The starting design was an antibody Fv modelled against a phosphopantetheine attachment site domain protein from Micromonosporaceae, whose sequence here may represent a single domain.

Target sequence: MTTTTRTEIEIADWLTERVAYYLETPAEGVDRSAQLSDLGFDSVYAMTLSGDIEEWLNIEIDATVAWDHPTVLALAGYLHERLTGG

Starting design: VH: EVQLEESGGGLVTPGGSLRLSCAASGYTYRFLLQSWVRQTPEKRLEWVAFIRHVSGYKSYPDTVKGRFTISRDDAKNTLYLQMSSLQSEDTAMYYCTRLDPTGLQYWGRGTTLTVSS VL: QAVVTQESALTTSPGETVTLTCRSSTGADLERLVVNWVQEKPDHLFTGLIGATSKRIAGVPVRFSGSLIGGKAALTITGAQTEDEAIYFCALIDHKYAVFGGGTKLTVL

Backbone model:
């Protein structure tokens, strides 16, 4: 019954879909290496994304996570590290 | 533009229960967060519940956790606050709010809860 | 728990510019929070004014503006009017919590 740890690729894919949802753009149009702020991702979206991440992964994260790890790829790497204890 | 109208407030004795409702009308295309906020008799504003629109995740401060439950009925465009184990410090005017993608916050007119012996 | 501090009271006159401030006890980086300003008028009428630090709600007069100044959030009323007499609350909102300031009573004489 235990949920397995998600891969970094799964996390990046999920983040891409959620960022695309908030920005109202196709997921294919999200540059995963671009700064989230350059994509138009502001404090309101960062706040809601942080809450969505906590709910999805069942972890506690800082409100600043999207600024500290400011691309989809960087954030996915950080979250994967958090899930693997590392 | 959205209009929010709370209802269900009243007088309750300590230990009692009550459910507040908030009907939304007017068109709102997107919102990210719905909440309940109260103003105490001391005029302090306190949030008491959040529900995030996309995930449905619910959040509460420690002062009401375990006693209050936020919920929604999307078909009726209505937000609820189920309150139990009410105490005198829960006496307040209760407002529902919505937060849109630009961070703008919309407030209802409020409904009064009085918890008194 | 963060405490959000506002001036308890300010007095201004019609036509004057007045600035209300809002700060967190923890020194939180306000650029990374959602900062809202809300006006309370009699009888318990709350109206959102500013969201996301500087965004004016539709219908709010252009004399209201929001900004960040020196680690504080600021609500500026340029050319105050007598109907601006009210209590003004700021709120700091993150992904888990909202914390309101104690409110500033603005008197316009």
């Amino acid at each position: 019954m235990t949920t397995t740890t998600r891969t970094e690729i799964e996390i990046a894919d999920w983040l891409t879909e959620r960022v695309a949802y908030y920005l109202e753009t196709p997921a294919e149009g999200v540059d995963r290496s671009a700064q989230l702020s350059d994509l138009g991702f502001d404090s309101v979206y960062a706040m809601t994304l942080s809450g969505d991440i906590e709910e999805w992964l069942n972890i506690e994260i800082d409100a600043t996570v999207a600024w500290d790890h400011p691309t989809v790829l960087a954030l996915a790497g950080y979250l994967h590290e958090r899930l693997t204890g590392g | 533009e959205v209009q929010l109208e709370e209802s269900g407030g009243g007088l309750v004795t300590p230990g009692g229960s009550l459910r507040l409702s908030c009907a939304a009308s007017g068109y709102t295309y997107r919102f990210l967060l719905q909440s309940w906020v109260r103003q105490t008799p001391e005029k302090r504003l306190e949030w008491v519940a959040f529900i995030r629109h996309v995930s449905g995740y619910k959040s509460y401060p420690d002062t009401v956790k375990g006693r209050f439950t936020i919920s929604r009925d999307d078909a009726k465009n209505t937000l609820y606050l189920q309150m139990s184990s009410l105490q005198s410090e829960d006496t307040a005017m209760y407002y529902c709010t919505r937060l849109d993608p630009t961070g703008l916050q919309y407030w209802g007119r409020g409904t009064t809860l009085t918890v008194s012996s | 728990q963060a405490v959000v501090t506002q001036e308890s009271a300010l007095t201004t006159s019609p036509g004057e510019t007045v600035t209300l401030t809002c700060r967190s006890s923890t020194g939180a980086d306000l650029e990374r929070l959602v900062v809202n300003w809300v006006q309370e008028k009699p009888d318990h009428l709350f109206t959102g004014l500013i969201g996301a630090t500087s965004k004016r709600i539709a219908g709010v007069p252009v004399r209201f503006s929001g900004s960040l100044i020196g680690g504080k959030a600021a609500l500026t009323i340029t050319g105050a009017q007598t109907e601006d007499e009210a209590i003004y609350f700021c709120a700091l909102i993150d992904h888990k919590y909202a914390v309101f300031g104690g409110g500033t009573k603005l008197t316009v004489l």

Residues are numbered sequentially along each chain, not by an antibody scheme; H: and L: mark the heavy and light chains, and target residues have no prefix. Every structure and every effect on binding described here was computed, not measured.

The Fv sat on a largely helical surface with a nonpolar middle and acidic edges. In the middle, H:L32 lay against Y22, V44, Y45 and T48, H:P101 against Y45, and L:V34 against S43, V44 and M47. CDR-H2 reached R18, Y21, G51 and E55, while L:H95 fitted between M47, S50, G51, E54 and A63. Salt bridges joined H:R30 to E24, L:R32 to D68, L:K55 to D42, and L:K96 to E54 and E60. This design was the first reference, and each round mutated the current reference and was judged against it.

Round 1 combined H:L99F in CDR-H3 with L:L33I in CDR-L1, and predicted binding was essentially unchanged. H:L99 had only grazed V44 and M47, whereas the larger phenylalanine rested against both. The light-chain isoleucine gave up the leucine's faint contact with S43. Either both mutations mattered little or their effects cancelled, and neither was kept.

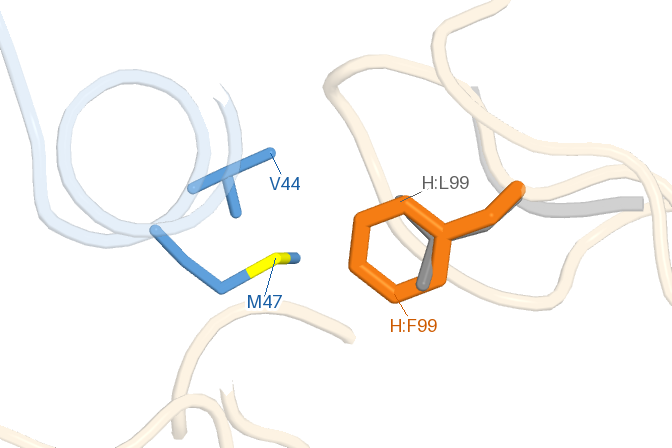
H:L99F beside V44 and M47, with the old side chain in gray, the new one in orange and the target residues in blue. Dashes in these pictures mark polar contacts in a single prediction; a bond that most other predictions lack is treated as absent in the text.

In round 2, L:R32K in CDR-L1 came out level in the prediction. Lysine lay along T64 and W67 as arginine had, but did not form the salt bridge to D68. That bridge therefore seemed dispensable, at least when a long, positively charged side chain remained. The reference stayed as it was.

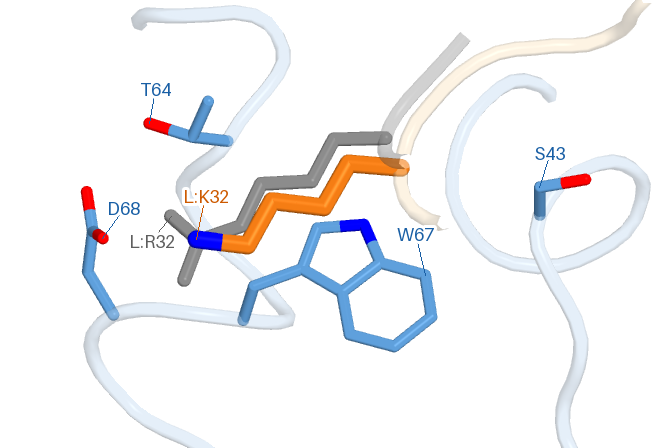
L:R32K with S43, T64, W67 and D68.

H:L32M, tried in CDR-H1 in round 3, made no appreciable difference to predicted binding. Methionine met Y22, V44, Y45 and T48 just as leucine had, although H:S55 lost touch with E55. This patch apparently accepted either a branched or a linear hydrophobic side chain of similar size, and leucine was retained.

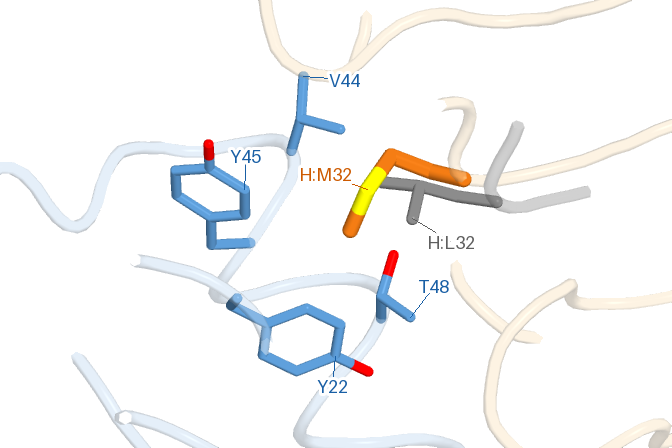
H:L32M among Y22, V44, Y45 and T48.

Round 4 introduced H:R52Q in CDR-H2, which was predicted to strengthen binding greatly. Arginine had lain against G51 with no salt bridge to the target. Glutamine settled against T48 instead, and nearby H:Y57 gained contact with E54. A bulky charged group is costly to hold against a surface without a partner, so a smaller, neutral side chain probably suited this stretch of helix better. The variant became the reference.

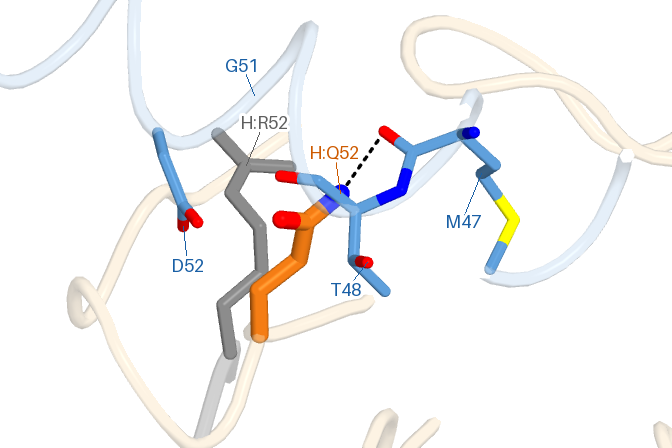
H:R52Q with M47, T48, G51 and D52.

With L:D94S in CDR-L3, round 5 left predicted binding about where it was. Aspartate had rested against A63, while the smaller serine only brushed A63 and M47. Neither the charge nor that modest contact appeared to count for much, and the mutation was not adopted.

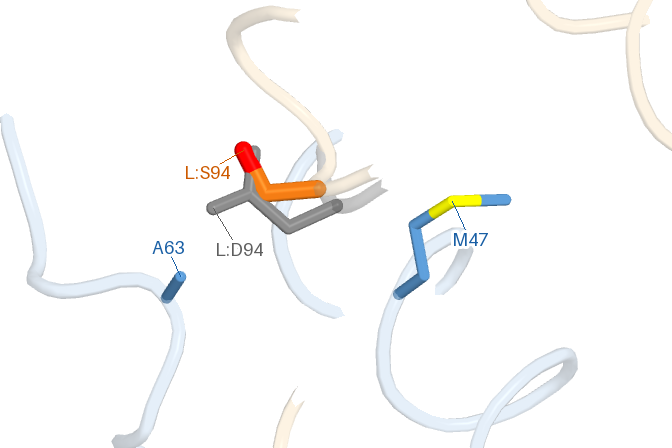
L:D94S near M47 and A63.

In round 6, L:H95Y in CDR-L3 came out far behind in the prediction. Tyrosine reproduced the histidine's contacts with M47, S50, G51, E54 and A63, including the hydrogen bonds to E54 and the backbone of I61. Elsewhere, H:Q52 lost its contact with T48, but the contacts alone did not explain so large a penalty. The bigger ring may have strained a closely fitted site. Histidine stayed.

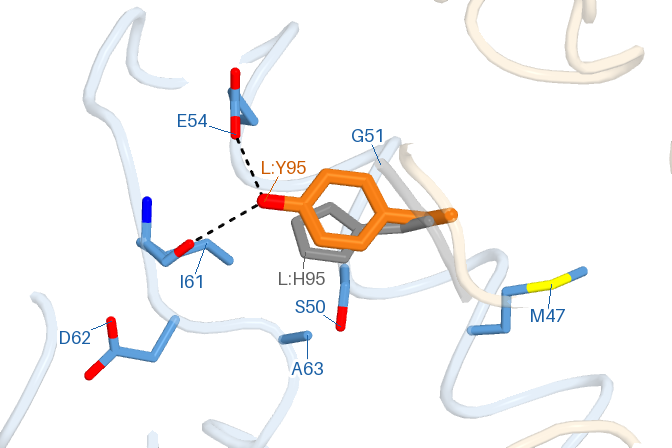
L:H95Y with M47, S50, G51, E54, I61, D62 and A63.

Round 7 tested H:P101V in CDR-H3, and the prediction placed it about even with the reference. Valine took over the proline's contact with Y45, and H:Y29 gained a hydrogen bond to E24 with no evident benefit. A compact nonpolar side chain seemed sufficient here, even without proline's backbone constraint. The reference was unchanged.

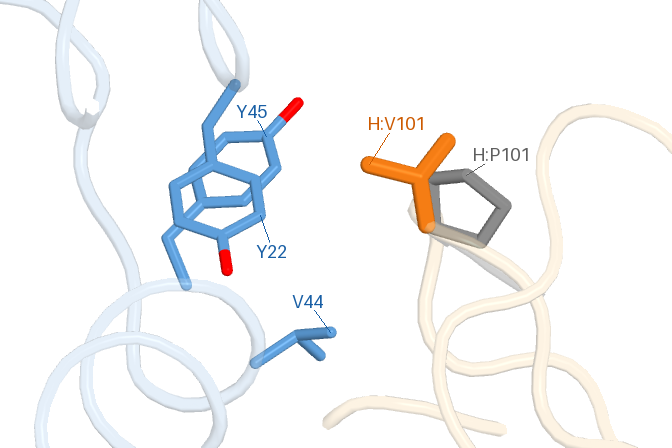
H:P101V with Y22, V44 and Y45.

H:Y57N, the CDR-H2 mutation of round 8, was predicted to weaken binding. Tyrosine had covered G51, E54 and E55 and formed a hydrogen bond to E54. Asparagine offered only a hydrogen bond to E55, and H:Q52 lost contact with T48. Glycine leaves a flat spot on a helix where a ring can lie, and a small polar group probably could not make up for that coverage. The mutation was dropped.

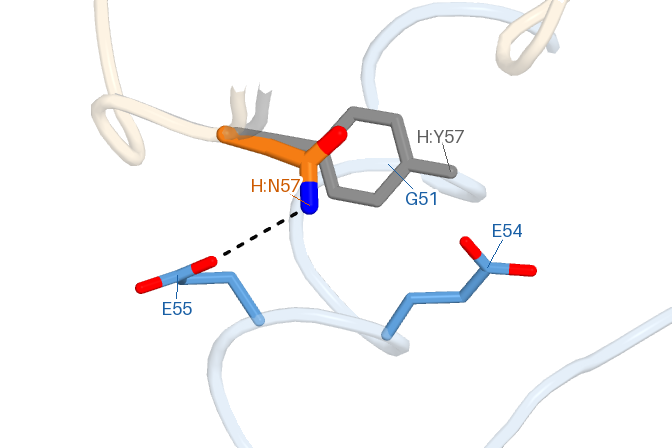
H:Y57N with G51, E54 and E55.

Round 9 reversed a charge in CDR-L1 with L:R32E, which was predicted to weaken binding sharply. Glutamate still lay against T64 and W67, but it put a negative charge close to D68, the arginine's former partner. Since lysine had lost the same salt bridge without penalty, repulsion was the likelier cause. Arginine remained in the reference.

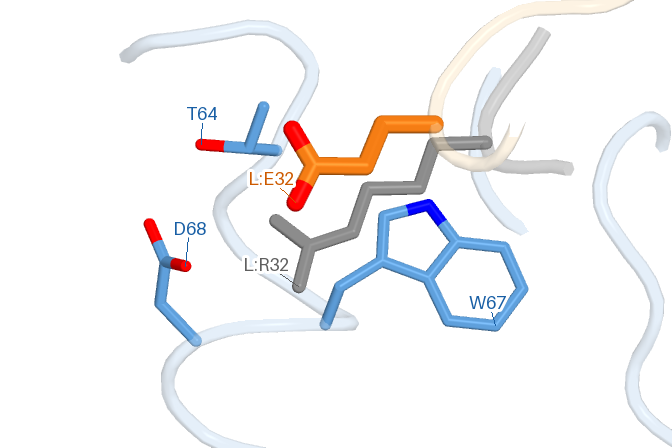
L:R32E with T64, W67 and D68.

At the same position, L:R32P came out well behind in the prediction in round 10, by a wide margin. The variant could not be placed reliably on the target, so its contacts were unknown. Proline lacks the reach and charge with which arginine engaged T64, W67 and D68, and it might also have distorted the loop. It was not carried forward.

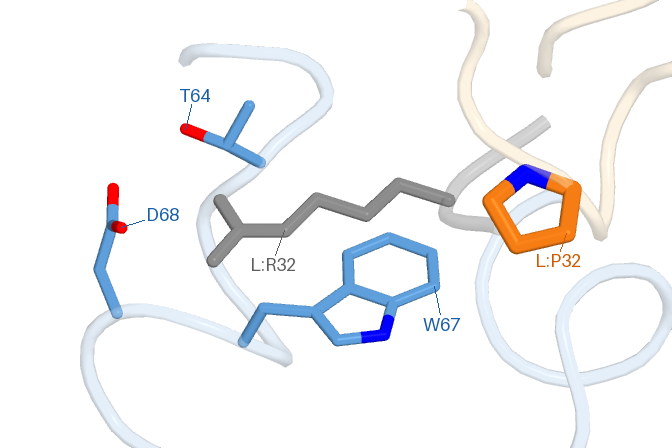
L:R32P laid onto the earlier design's pose, with T64, W67 and D68.

In round 11, the neighbouring mutation L:L33F was predicted to weaken binding severely. In the current reference, the leucine formed a backbone hydrogen bond to S43. Phenylalanine made only glancing contact there, and L:R32 came away from W67. Isoleucine had been tolerated in the paired mutations of round 1 without any lasting target contact, which suggested that the bulky ring disturbed CDR-L1 itself. Leucine was kept.

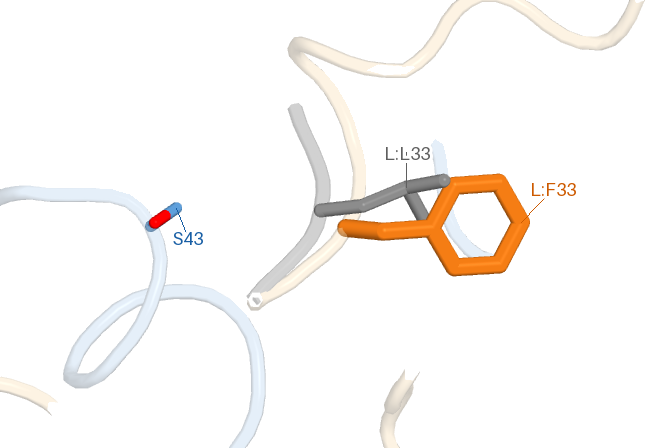
L:L33F beside S43.

Round 12 paired H:S55Y in CDR-H2 with L:R32L in CDR-L1, and the pair came out behind in the prediction. Serine had touched D52 and E55, with a hydrogen bond to D52. Tyrosine kept E55 but left D52, reaching R18 and forming a hydrogen bond to W14, while H:V54 lost Y22. The light-chain leucine retained W67 but neither T64 nor the bridge to D68. Either mutation could have been responsible, and both were discarded.

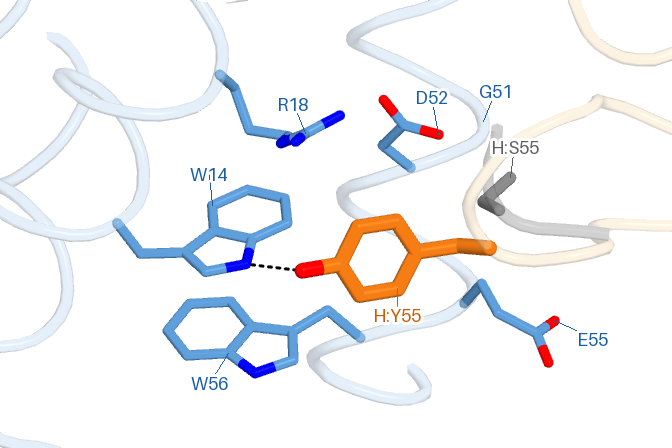
H:S55Y with W14, R18, G51, D52, E55 and W56.

L:R32K returned in round 13 together with L:Y97A in CDR-L3, a combination predicted to strengthen binding. Lysine again lay along T64 and W67 without bridging to D68. Neither tyrosine nor alanine at L:97 made lasting contact with the target, so the contacts did not account for the gain. The neutral result of round 2 hinted at an indirect effect of the alanine, but that round predated H:R52Q and the alanine was never tested alone. Both mutations entered the reference.

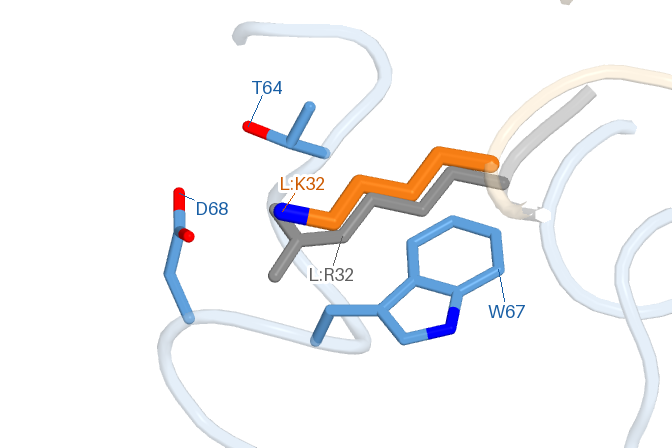
L:R32K with T64, W67 and D68.

In round 14, H:Y57W in CDR-H2 fell behind the reference in the prediction. Tryptophan covered G51, E54 and E55 as tyrosine had, but lacked its hydrogen bond to E54. The larger ring system brought no new contact and may have fitted the helix less well, although this round could not separate shape from hydrogen bonding. Tyrosine was retained.

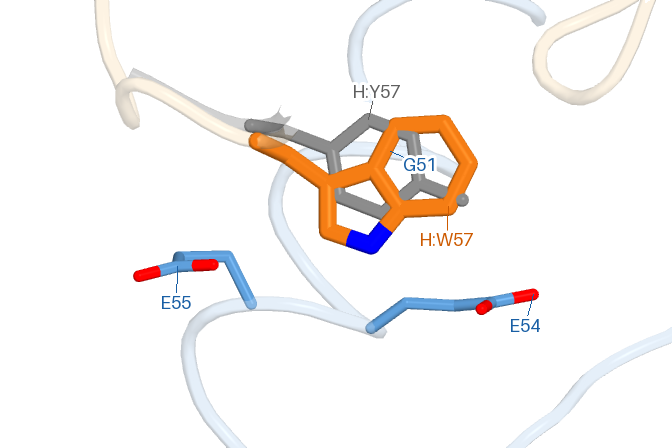
H:Y57W with G51, E54 and E55.

Round 15 enlarged another CDR-H2 residue through H:V54Y, with little effect on predicted binding. Valine had nestled against R18, Y21 and Y22, whereas tyrosine kept only R18, and H:R30 lost a hydrogen bond to the backbone of Y22. The contacts did not show why these losses cost so little. With nothing gained, valine stayed.

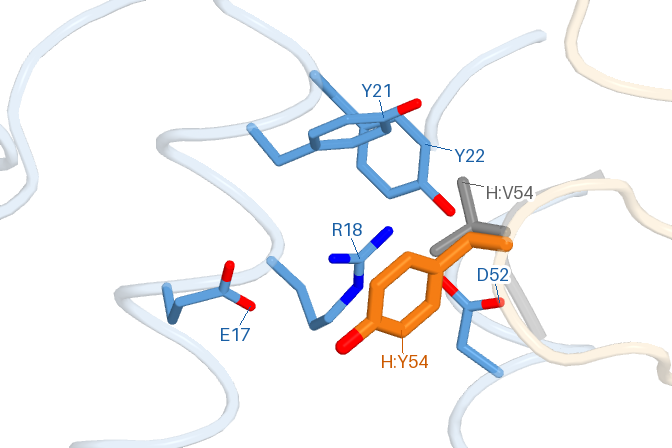
H:V54Y with E17, R18, Y21, Y22 and D52.

H:L33F in CDR-H1 and H:P101L in CDR-H3, made together in round 16, were predicted to weaken binding. Phenylalanine turned a marginal contact with M47 into firmer ones with M47 and T48, and H:Q52 gained hydrogen bonds to D52 and the backbone of T48. However, leucine at H:101 only skimmed V44 and Y45, where proline had rested on Y45. H:L32 also lost Y45 and T48, and H:V54 lost R18. The added bulk may have displaced well-seated neighbours, though neither mutation could be blamed individually. Both were set aside.

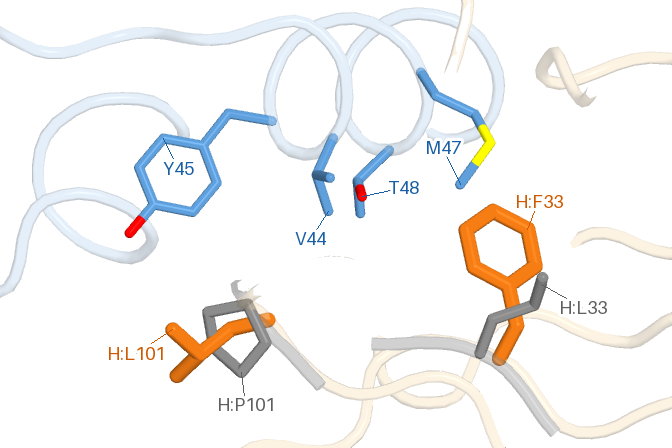
H:L33F and H:P101L with V44, Y45, M47 and T48.

In round 17, H:Q52M in CDR-H2 came out ahead in the prediction. Glutamine had touched T48 and formed a hydrogen bond to the backbone of M47. Methionine gave up that bond and lay across M47, T48 and G51. The progression from arginine through glutamine to methionine suggested that this site favored nonpolar coverage over charge or hydrogen bonding. This variant became the reference.

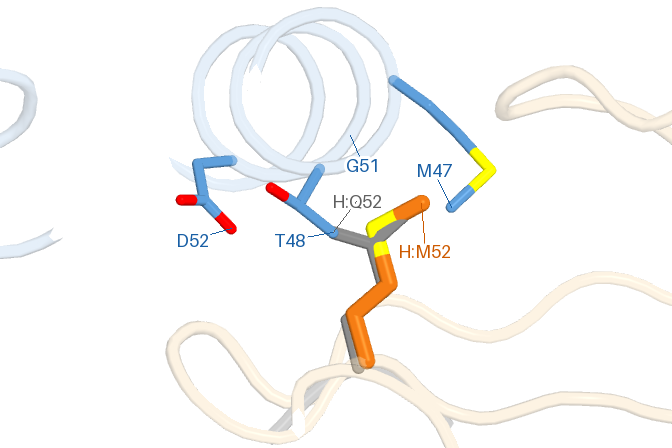
H:Q52M with M47, T48, G51 and D52.

Round 18 removed a hydroxyl group in CDR-H2 with H:Y57F, and predicted binding held steady. Phenylalanine covered G51, E54 and E55 without the hydrogen bond to E54. That bond thus appeared dispensable, and the penalties for asparagine and tryptophan were better attributed to size and shape. The reference kept its tyrosine.

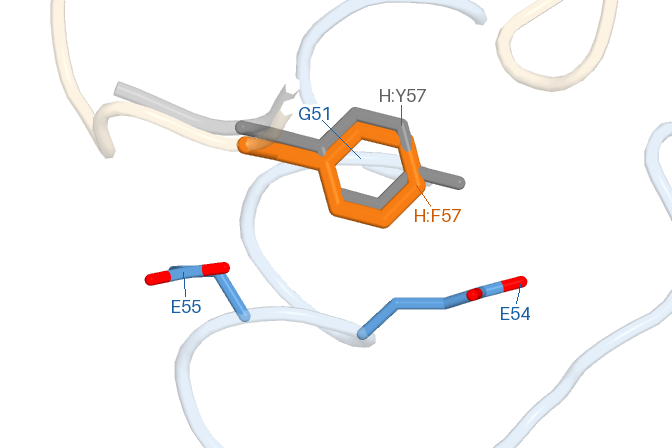
H:Y57F with G51, E54 and E55.

The best design overall was that of round 17, which differed from the start by H:R52M, L:R32K and L:Y97A. It was predicted to bind far more strongly than the starting design, and its interface was modelled with confidence.

Final design: VH: EVQLEESGGGLVTPGGSLRLSCAASGYTYRFLLQSWVRQTPEKRLEWVAFIMHVSGYKSYPDTVKGRFTISRDDAKNTLYLQMSSLQSEDTAMYYCTRLDPTGLQYWGRGTTLTVSS VL: QAVVTQESALTTSPGETVTLTCRSSTGADLEKLVVNWVQEKPDHLFTGLIGATSKRIAGVPVRFSGSLIGGKAALTITGAQTEDEAIYFCALIDHKAAVFGGGTKLTVL

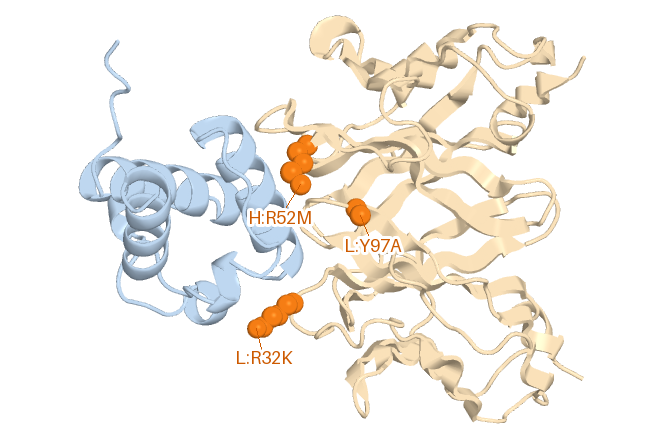
The final complex, with the target in pale blue, the binder in pale orange and the side chains that differ from the start as orange spheres.

Taken together, the predictions favored close, moderately sized side chains along the target's helix from V44 to E55. The clearest preference was at H:52, where methionine over M47, T48 and G51 did best and arginine worst. They also favored a six-membered aromatic ring at H:57 over G51, E54 and E55, and histidine rather than tyrosine at L:95. Leucine or methionine served at H:32 against Y22, Y45 and T48, and proline or valine at H:101 against Y45.

At the acidic edge, the predictions favored a long, basic side chain at L:32, lying along T64 and W67 near D68, with lysine accompanied by alanine at L:97 in the best design. H:R30, L:K55 and L:K96 kept their salt bridges to E24, D42 and E54, and L:V34 stayed against S43, V44 and M47, but these positions were never varied. The substitutions to avoid were glutamate or proline at L:32, phenylalanine at L:33, tyrosine at L:95, and asparagine or tryptophan at H:57, along with the paired enlargement of H:33 and H:101 and the pairing of H:S55Y with L:R32L. Against this target, modelled binding appeared to depend more on fit and compatible charge than on extra bulk or additional hydrogen bonds.